# Reading mutations in a minibinder against an anti-sigma factor antagonist

The target is an anti-sigma factor antagonist from Pseudomonadota, possibly one domain of a larger protein. Its binding site is mostly helical, with exposed hydrophobic side chains bordered by charged ones.

Target sequence: METKMSLEITVTPEAIDGKRISIKGSLDSNTAPELQRQIDAEITDTTRTTIMDFKELNFLSSAGLRVIFKTKKVMDKNGGKFLLVNLQPQIKKVFEIIKALDGMNVFKDQDEMDDYLTDMQNKVIDEG

The starting minibinder has 64 residues and three helices: NNFTKEEQKEIVEVLKLVLLVSRGEADDMTDEEQQKLFDRFTEFVAKDGDFKLKMAKKAAKEMQ

Here is the predicted structure of the unmutated complex.
Amino acid sequence: METKMSLEITVTPEAIDGKRISIKGSLDSNTAPELQRQIDAEITDTTRTTIMDFKELNFLSSAGLRVIFKTKKVMDKNGGKFLLVNLQPQIKKVFEIIKALDGMNVFKDQDEMDDYLTDMQNKVIDEG
Amino acid sequence: NNFTKEEQKEIVEVLKLVLLVSRGEADDMTDEEQQKLFDRFTEFVAKDGDFKLKMAKKAAKEMQ
């Protein structure tokens, strides 16, 4: 019988100074350390946008949430953007609560995130 | 009603602390304390997520 819990992490460039972290499988106390190591290696003080893509994330534990929040703290320190996208139904309720707390930018899909980013860009132009 | 008045108060306090962590305003919490906080948060969400959403909106309003 194969391993019942696994995690696959893919980090790809997003625009010029951004990173997309795609997570597949289960993010729990056994797998969270590997995600933390990948983030530590890929997200630097020059990273301006981090997108966490949850399209294939099936399970999220408290240990996984801590990694996500630590990454947000790094991005806030950088003055950058931290965005969550493609929430699965079994995970959505946790992030609906976090979004209601005004804690993170959370989007159901790429289109919603793109609309948000376009609106933010237009707002800077109008004010600036 | 699955929650006592005392549990409802605890839920609000947990949600307020989660908000502080999300804002980077909980530097005085150790890693162990944060882990316990998130364990409690996920436990509450698993029991009744709709109630927690209502309580999250209340907590966020009180923190503003």

One side of the target's site carries S62, L65, R66, F69 and the lysines K70, K72 and K73. The other carries K93, V94, I97, I98, L101 and D102. Every mutation below is in the binder, and each design is compared with its parent, meaning the best design up to that point. All the structures and effects are model predictions, and none has been checked by experiment.

## Around the target's I97 and L101

The first design makes A59V in helix 3, where the alanine only grazes the target's L101. The predicted effect on binding is favorable. V59 rests against L101, and the binder's A56 picks up a contact with target A100. Valine's two extra methyl groups probably close a small gap beside the leucine. This design becomes the parent.

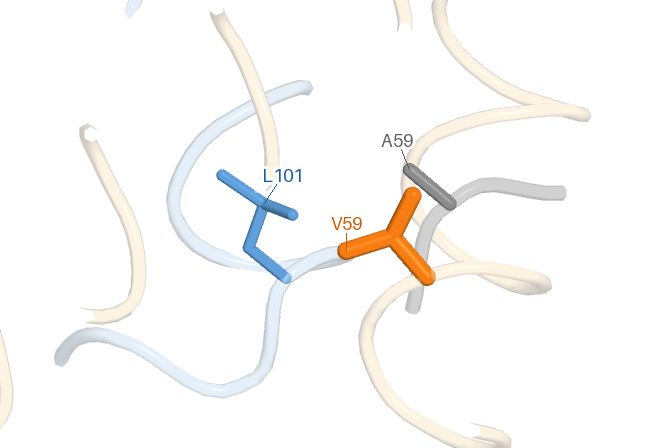
A59V beside target L101, with the old side chain in gray, the new one in orange and the target's residues in blue. Each close-up shows one of several predicted models, with close polar atoms joined by dashes; the discussion ignores those that don't recur across predictions.

F41M replaces a helix 2 ring that lies against the target's L65, V94, I97 and I98. Predicted binding after this mutation is reduced. M41 only brushes V94 and I97. Elsewhere, binder V18 loses target F69 and binder T42 loses target S62, while binder S22 gains target D102. Thinner packing with little to offset it may be the cost here, though that does not establish that the position needs a ring. The parent stays.

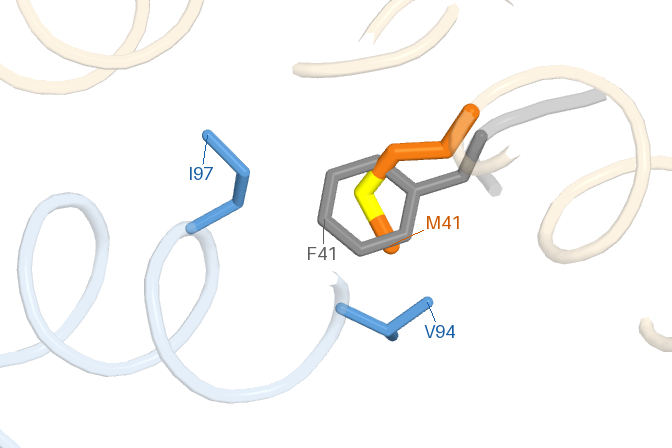
F41M near target V94 and I97, with the old binder laid onto the new pose.

In helix 1, L15I alters a leucine that contacts target L101. Introducing it is expected to lower binding sharply. The model cannot place this variant reliably, so there are no new contacts to read. Isoleucine is the same size as leucine but branches closer to the backbone, which may suit the helix or its packing less well. L15 is retained.

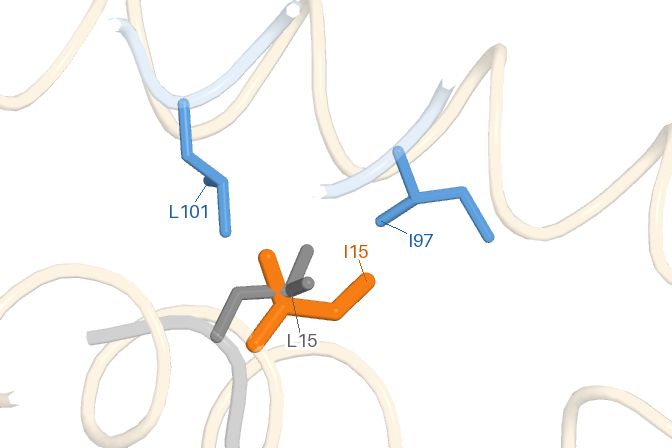
L15I with target I97 and L101.

## Across both sides of the site

Q35D+F41Q changes two positions in helix 2. Q35 hydrogen-bonds to the target's S62 and R66 and leans on R66, while F41 covers target L65, V94, I97 and I98. The pair is predicted to enhance affinity.

D35 forms a salt bridge with R66, lies against both R66 and S62, and has a backbone hydrogen bond with S62. Q41 makes only glancing contact with V94, I97 and I98. Binder D31 gains packing on target R66 and a salt bridge to target K70, and binder S22 meets target D102. Meanwhile the binder's V18, T42 and A56 lose their packing on target F69, S62 and A100, respectively. An acid facing this basic stretch is a plausible source of the gain, but neither mutation is tested alone. Both are carried forward.

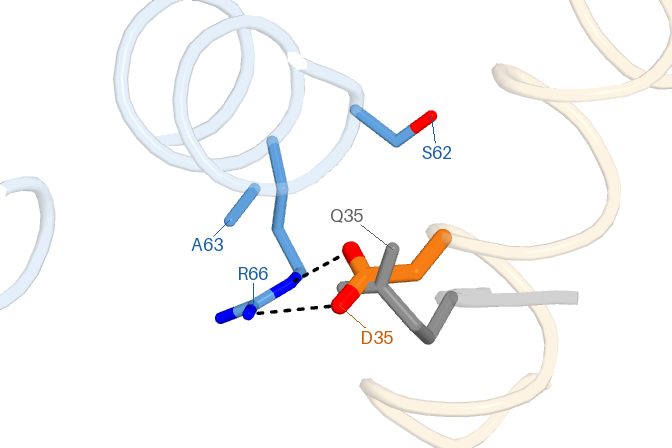
Q35D with target S62, A63 and R66.

V18R+L19V changes neighbors in helix 1 that both touch target L101, with L19 also reaching target D102. In the model, this pair strongly disfavors binding. No dependable complex emerges. Putting a charge beside an exposed leucine while shortening the next side chain could spoil the hydrophobic packing, although the two effects cannot be separated. Neither mutation is kept.

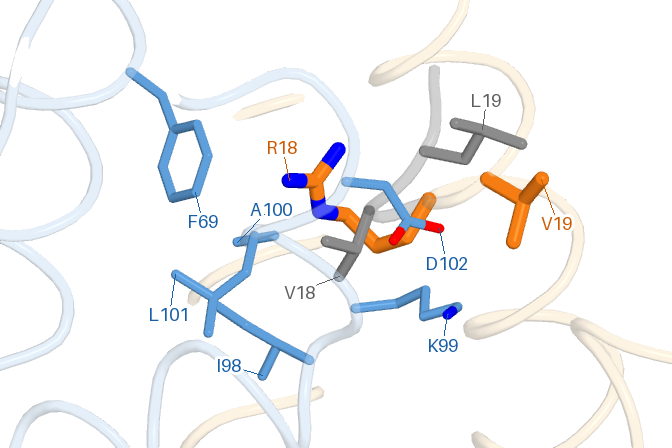
V18R+L19V with target F69 and the stretch from I98 to D102.

K52V replaces a helix 3 lysine that lies against target I97. The variant is predicted to bind much more tightly than the parent. V52 touches the same isoleucine, so the contacts alone do not explain the size of the gain. A compact nonpolar side chain may cover I97 without the cost of restraining a flexible lysine or partly shielding its charge from water. K52V joins the parent.

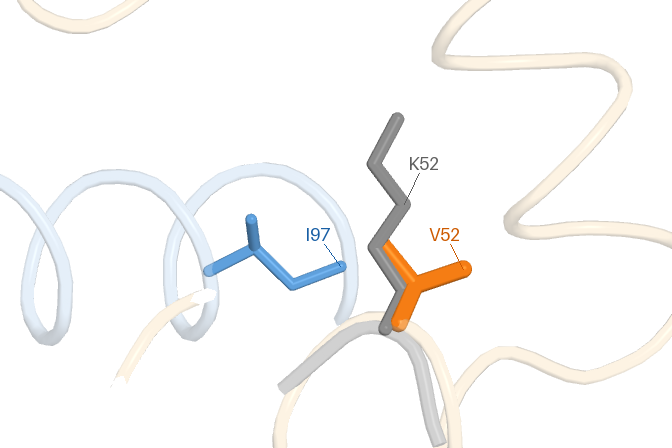
K52V beside target I97.

Q34L changes a helix 2 glutamine that just reaches target R66. The computed effect is strongly unfavorable for binding. L34 settles against target S62, while binder D35 loses its packing on S62 and R66 and binder D31 loses its salt bridge to target K70. The leucine may be intruding on a polar arrangement and displacing its neighbors, which is why a new contact should be read alongside the ones that disappear. Q34 stays.

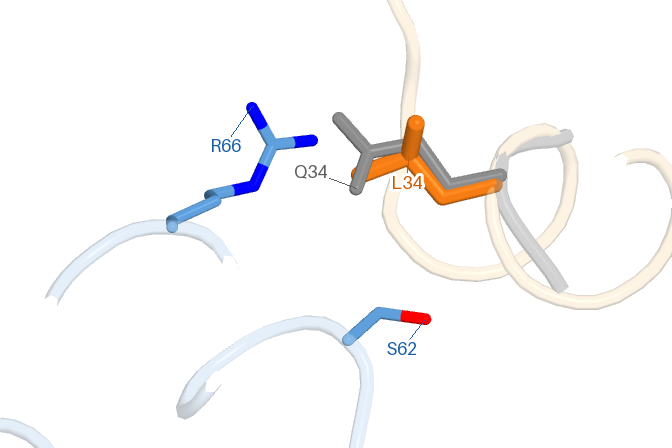
Q34L near target S62 and R66, with the old binder laid onto the new pose.

## Between the target's F69, K72 and D102

S22W changes a helix 1 serine that sits against the target's F69 and D102, hydrogen-bonds to D102 and has a backbone hydrogen bond with target K72. Modelled binding after the mutation is greatly reduced. W22 keeps both hydrogen bonds and touches target F69, K72, F82, I98, D102 and M104, and binder V18 regains F69. That longer list does not account for the loss. Possibly the big ring crowds the site or screens charged groups from water. The mutation is dropped.

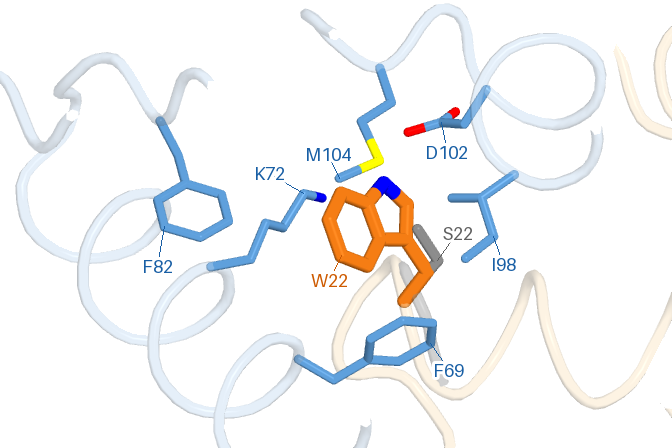
S22W among target F69, K72, F82, I98, D102 and M104.

S22I puts a branched hydrocarbon in place of the same serine, with its bonds to target K72 and D102. Introducing it is predicted to lower binding. I22 contacts target F69, K72 and I98 but makes neither hydrogen bond, and binder D35 loses its packing on target R66. Extra bulk seems a poor exchange for serine's small polar fit, and the parent is unchanged.

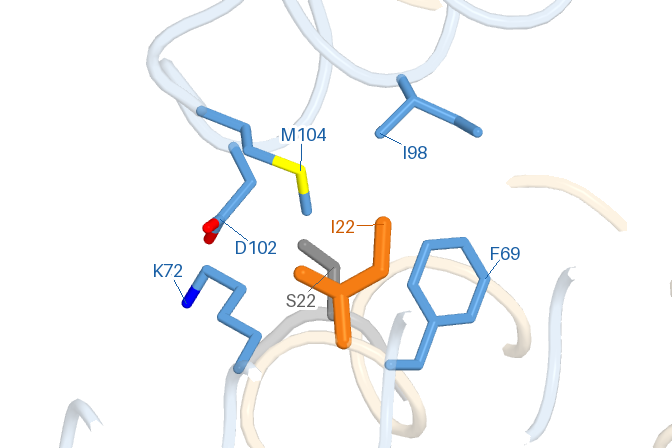
S22I with target F69, K72, I98, D102 and M104.

S22K+D27E combines a lysine at that serine's spot beside target F69 and D102 with a longer acid at loop residue D27, which forms a salt bridge with target K73. The prediction marks the pair as strongly affinity-reducing. The model finds no trustworthy bound arrangement. Lysine might be too long for the site or be repelled by target K72, and the glutamate might misplace the salt bridge, but neither can be singled out. Both are discarded.

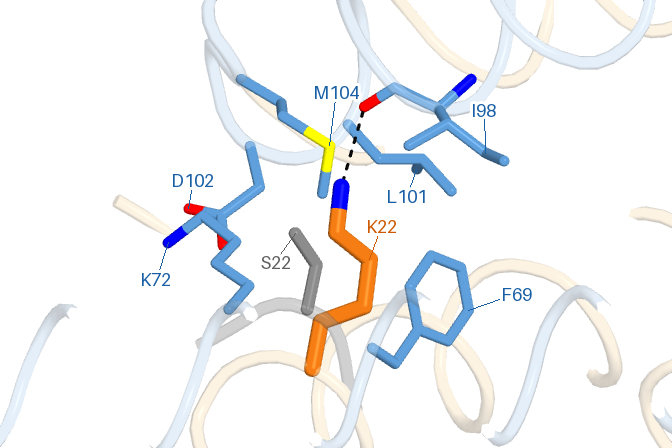
S22K with target F69, K72, I98, L101, D102 and M104.

S22M+D39E changes two hydrogen-bonding residues: S22, bonded to target K72 and D102, and D39 in helix 2, bonded to target S62. Together they are computed to disfavor binding heavily. M22 touches target F69, I98, L101 and D102 without the serine's hydrogen bonds, E39 hardly reaches S62, and binder V21 comes off F69. Longer side chains probably upset the close polar fit at one or both positions. The parent stays.

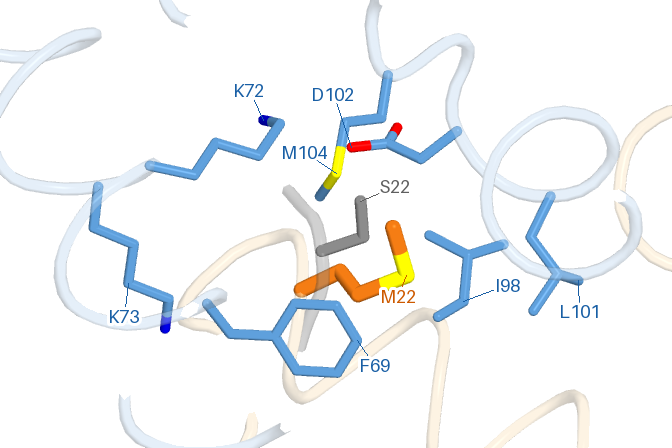
S22M with nearby target residues, including F69, I98, L101 and D102.

## The charged rim and the patch it borders

D31A removes a helix 2 acid that rests on target R66 and forms salt bridges with both R66 and target K70. The variant is predicted to bind about as tightly as the parent. A31 still touches R66, but both bridges are gone, as is binder D35's packing on R66. Exposed salt bridges often contribute little, because water solvates the separated charges well, and that may apply here. D31 remains in the parent.

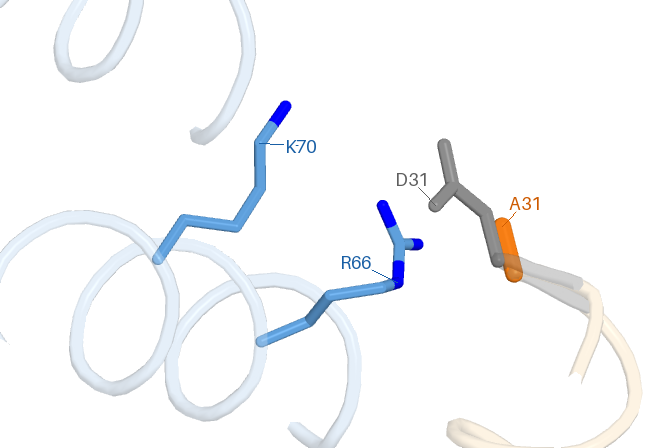
D31A with target R66 and K70.

L19I+Q41F alters the leucine against target L101 and D102 and restores the ring at position 41, where glutamine skims target V94, I97 and I98. The predicted effect on binding is roughly neutral. F41 packs against all three, while I19 keeps only L101. Binder S22 trades its packing and hydrogen bond with D102 for contact with target G103, and binder D35 loses its backbone hydrogen bond with target S62. Gains and losses may cancel, or both mutations may matter little. Neither is carried forward.

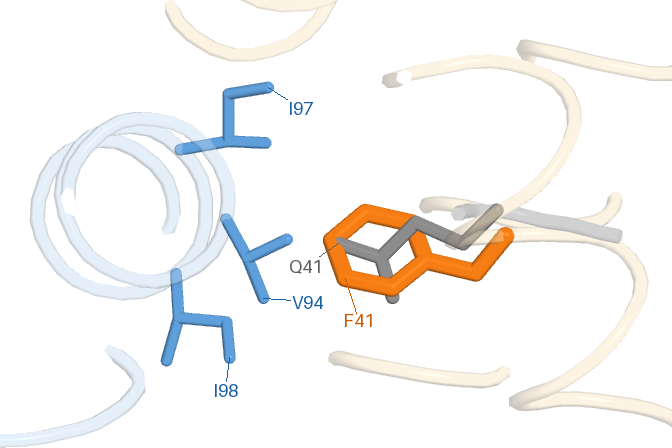
Q41F with target V94, I97 and I98.

L19N+S22Y changes two residues a helical turn apart. L19 lies on target L101 and D102, and S22 sits among target F69, K72 and D102. Expected binding after these mutations is much reduced. N19 retains only L101. Y22 spreads over target F69, K72, D102, G103 and M104, hydrogen-bonding to K72 and to the backbone of G103 and M104. Binder L53 gains target E96, but the binder's L15 and V18 leave L101, and its V21 leaves F69. This suggests that helix 1 accommodates the pair at the expense of its hydrophobic contacts. The design is set aside.

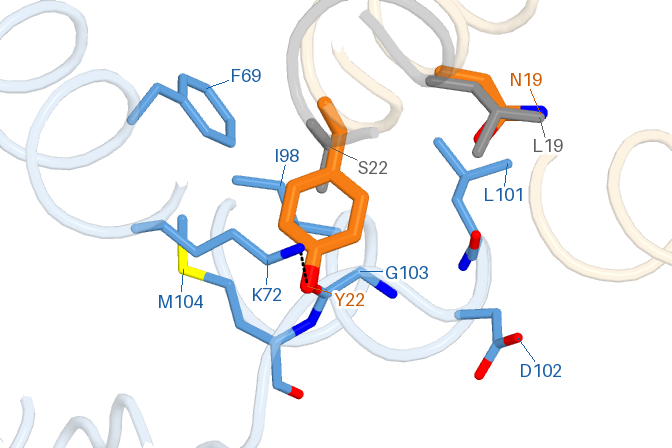
L19N+S22Y with target residues including F69, K72, L101, D102, G103 and M104.

S22Y alone replaces the serine bonded to target K72 and D102 while leaving binder L19 in place. Introducing it is predicted to lower binding steeply. Y22 touches target F69, K72, I98, D102 and M104 without the serine's hydrogen bonds, and binder V21 again loses F69. The tyrosine is therefore enough for a large predicted loss without L19N, probably because of its bulk. S22 stays.

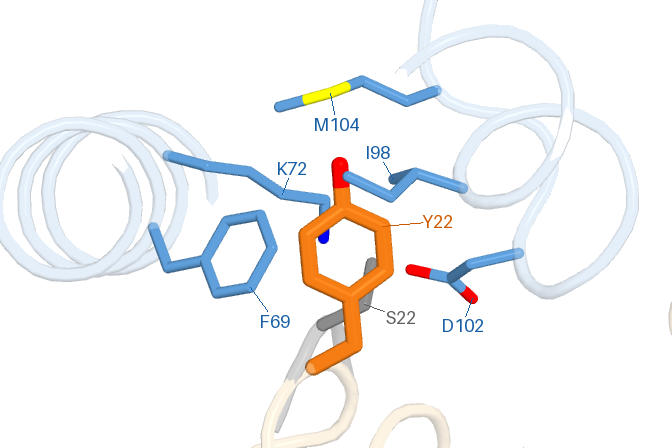
S22Y with target F69, K72, I98, D102 and M104.

## Along the target from S62 to F69

F38P replaces a helix 2 ring that spans the target's S62, L65, R66 and F69. The model classes it as strongly affinity-reducing, and gives no reliable placement for the variant. Proline removes the broad aromatic surface and lacks the backbone NH that a helix uses for hydrogen bonding, so both packing and helix shape are likely to suffer. It is not kept.

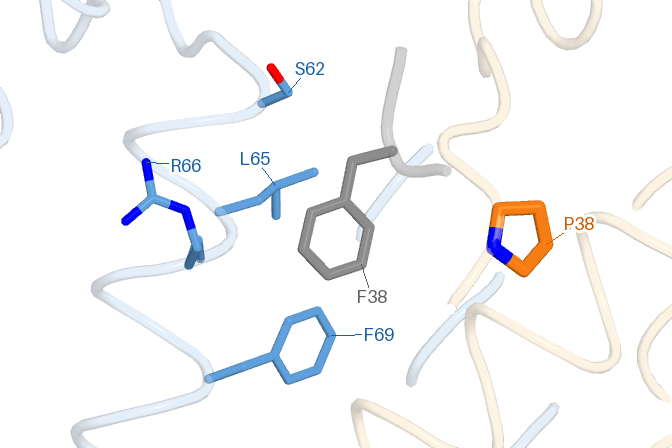
F38P near target S62, L65, R66 and F69, with the variant laid onto the parent's pose.

S22E puts an acid where serine touches target F69 and bonds to target K72 and D102. At this interface position, it is predicted to disfavor binding. E22 keeps the backbone bond with K72 and contacts target F69, I98, D102 and M104, but the hydrogen bond to D102 gives way to two negative charges close together. Repulsion probably adds to a problem shared by every replacement tried here, which is that all are larger than serine. The parent is unchanged.

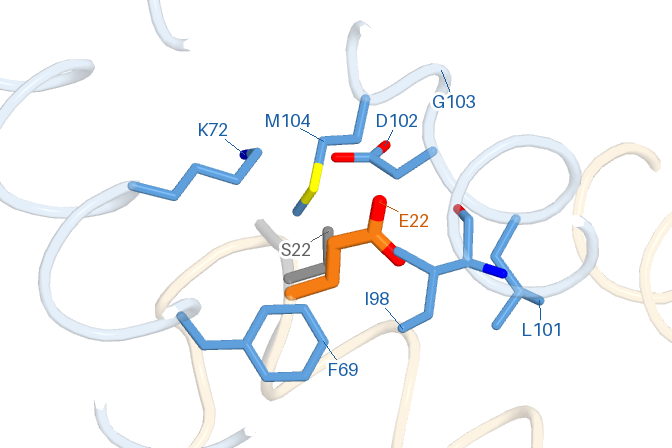
S22E with target residues including F69, K72, I98, D102 and M104.

T42F enlarges a helix 2 threonine that, in the parent, has only a faint contact with target V94. The resulting complex is predicted to be tighter than the parent's. F42 reaches the target's L60, S61, S62, L65 and V94, although binder D35 loses its backbone hydrogen bond with S62. The ring appears to fill unused space between the two sides of the site, burying enough surface to outweigh that bond. T42F is carried forward.

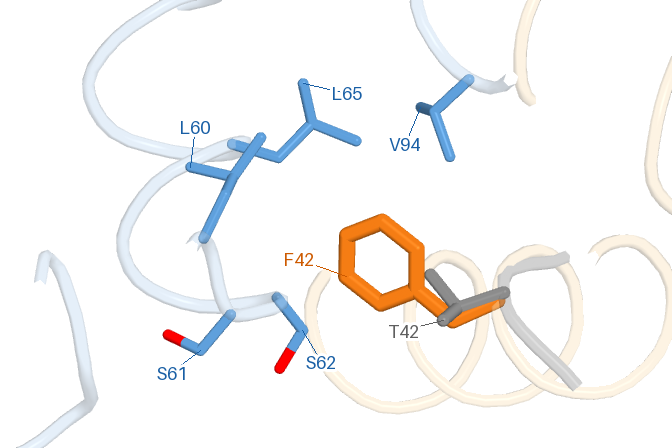
T42F with target L60, S61, S62, L65 and V94.

F38R swaps the ring lying across target S62, L65, R66 and F69 for a long cation. The modelled effect on binding is highly unfavorable. R38 holds on to only L65 and F69. Binder V21 loses F69, and the salt bridges from binder R23 to target D102 and from binder D27 to target K73 disappear. As with proline, losing the aromatic surface is a likely cause, and a positive charge near R66 may compound it. F38 stays.

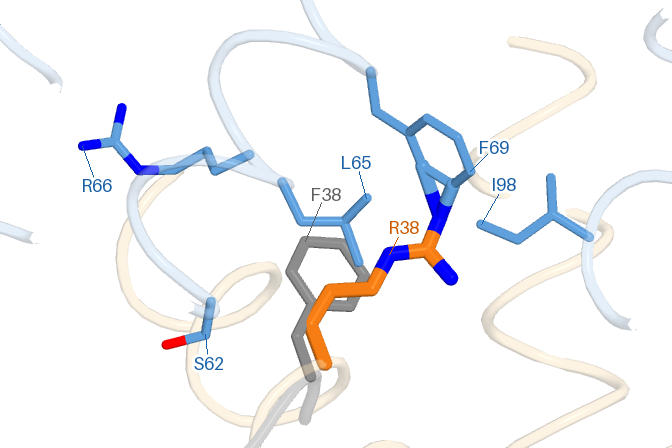
F38R with target S62, L65, R66, F69 and I98.

## The whole interface

The best design of the series is Q35D+F41Q+T42F+K52V+A59V. It is predicted to bind far better than the starting design, and its interface is modelled with confidence.

Final sequence: NNFTKEEQKEIVEVLKLVLLVSRGEADDMTDEEQDKLFDRQFEFVAKDGDFVLKMAKKVAKEMQ

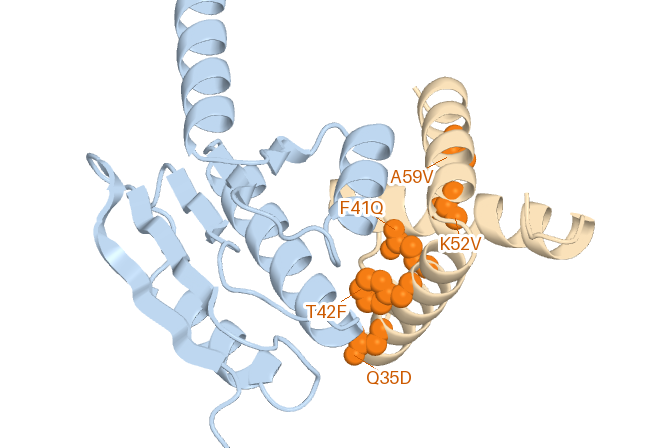
The final complex, with the target in pale blue, the binder in pale orange and the side chains that differ from the start as orange spheres.

The predictions favor a hydrophobic center with closely matched shapes. On binder helix 2, that means phenylalanines at 38 and 42 over the target surface around L65, with binder V45 against target V94 and I97. On helix 3, compact valines at 52 and 59 suit target I97 and L101. Helix 1 does best keeping L15, V18 and L19 around that same L101, and V21 on target F69. Binder position 41 is less settled: methionine ranks below phenylalanine, while glutamine is only assessed alongside other mutations.

Around that center, the models favor a small polar serine at binder position 22. The best design also has acids at 35, 39 and 27 facing target R66, S62 and K73, respectively, though their individual contributions are not isolated. The salt bridges from binder D31 appear dispensable.

The predictions argue against larger side chains at binder position 22, isoleucine at 15, leucine at 34, and proline or arginine at 38. They favor added nonpolar bulk where a side chain falls just short of a hydrophobic target surface, as at 42 and 59, and small or polar residues where the binder meets the charged rim.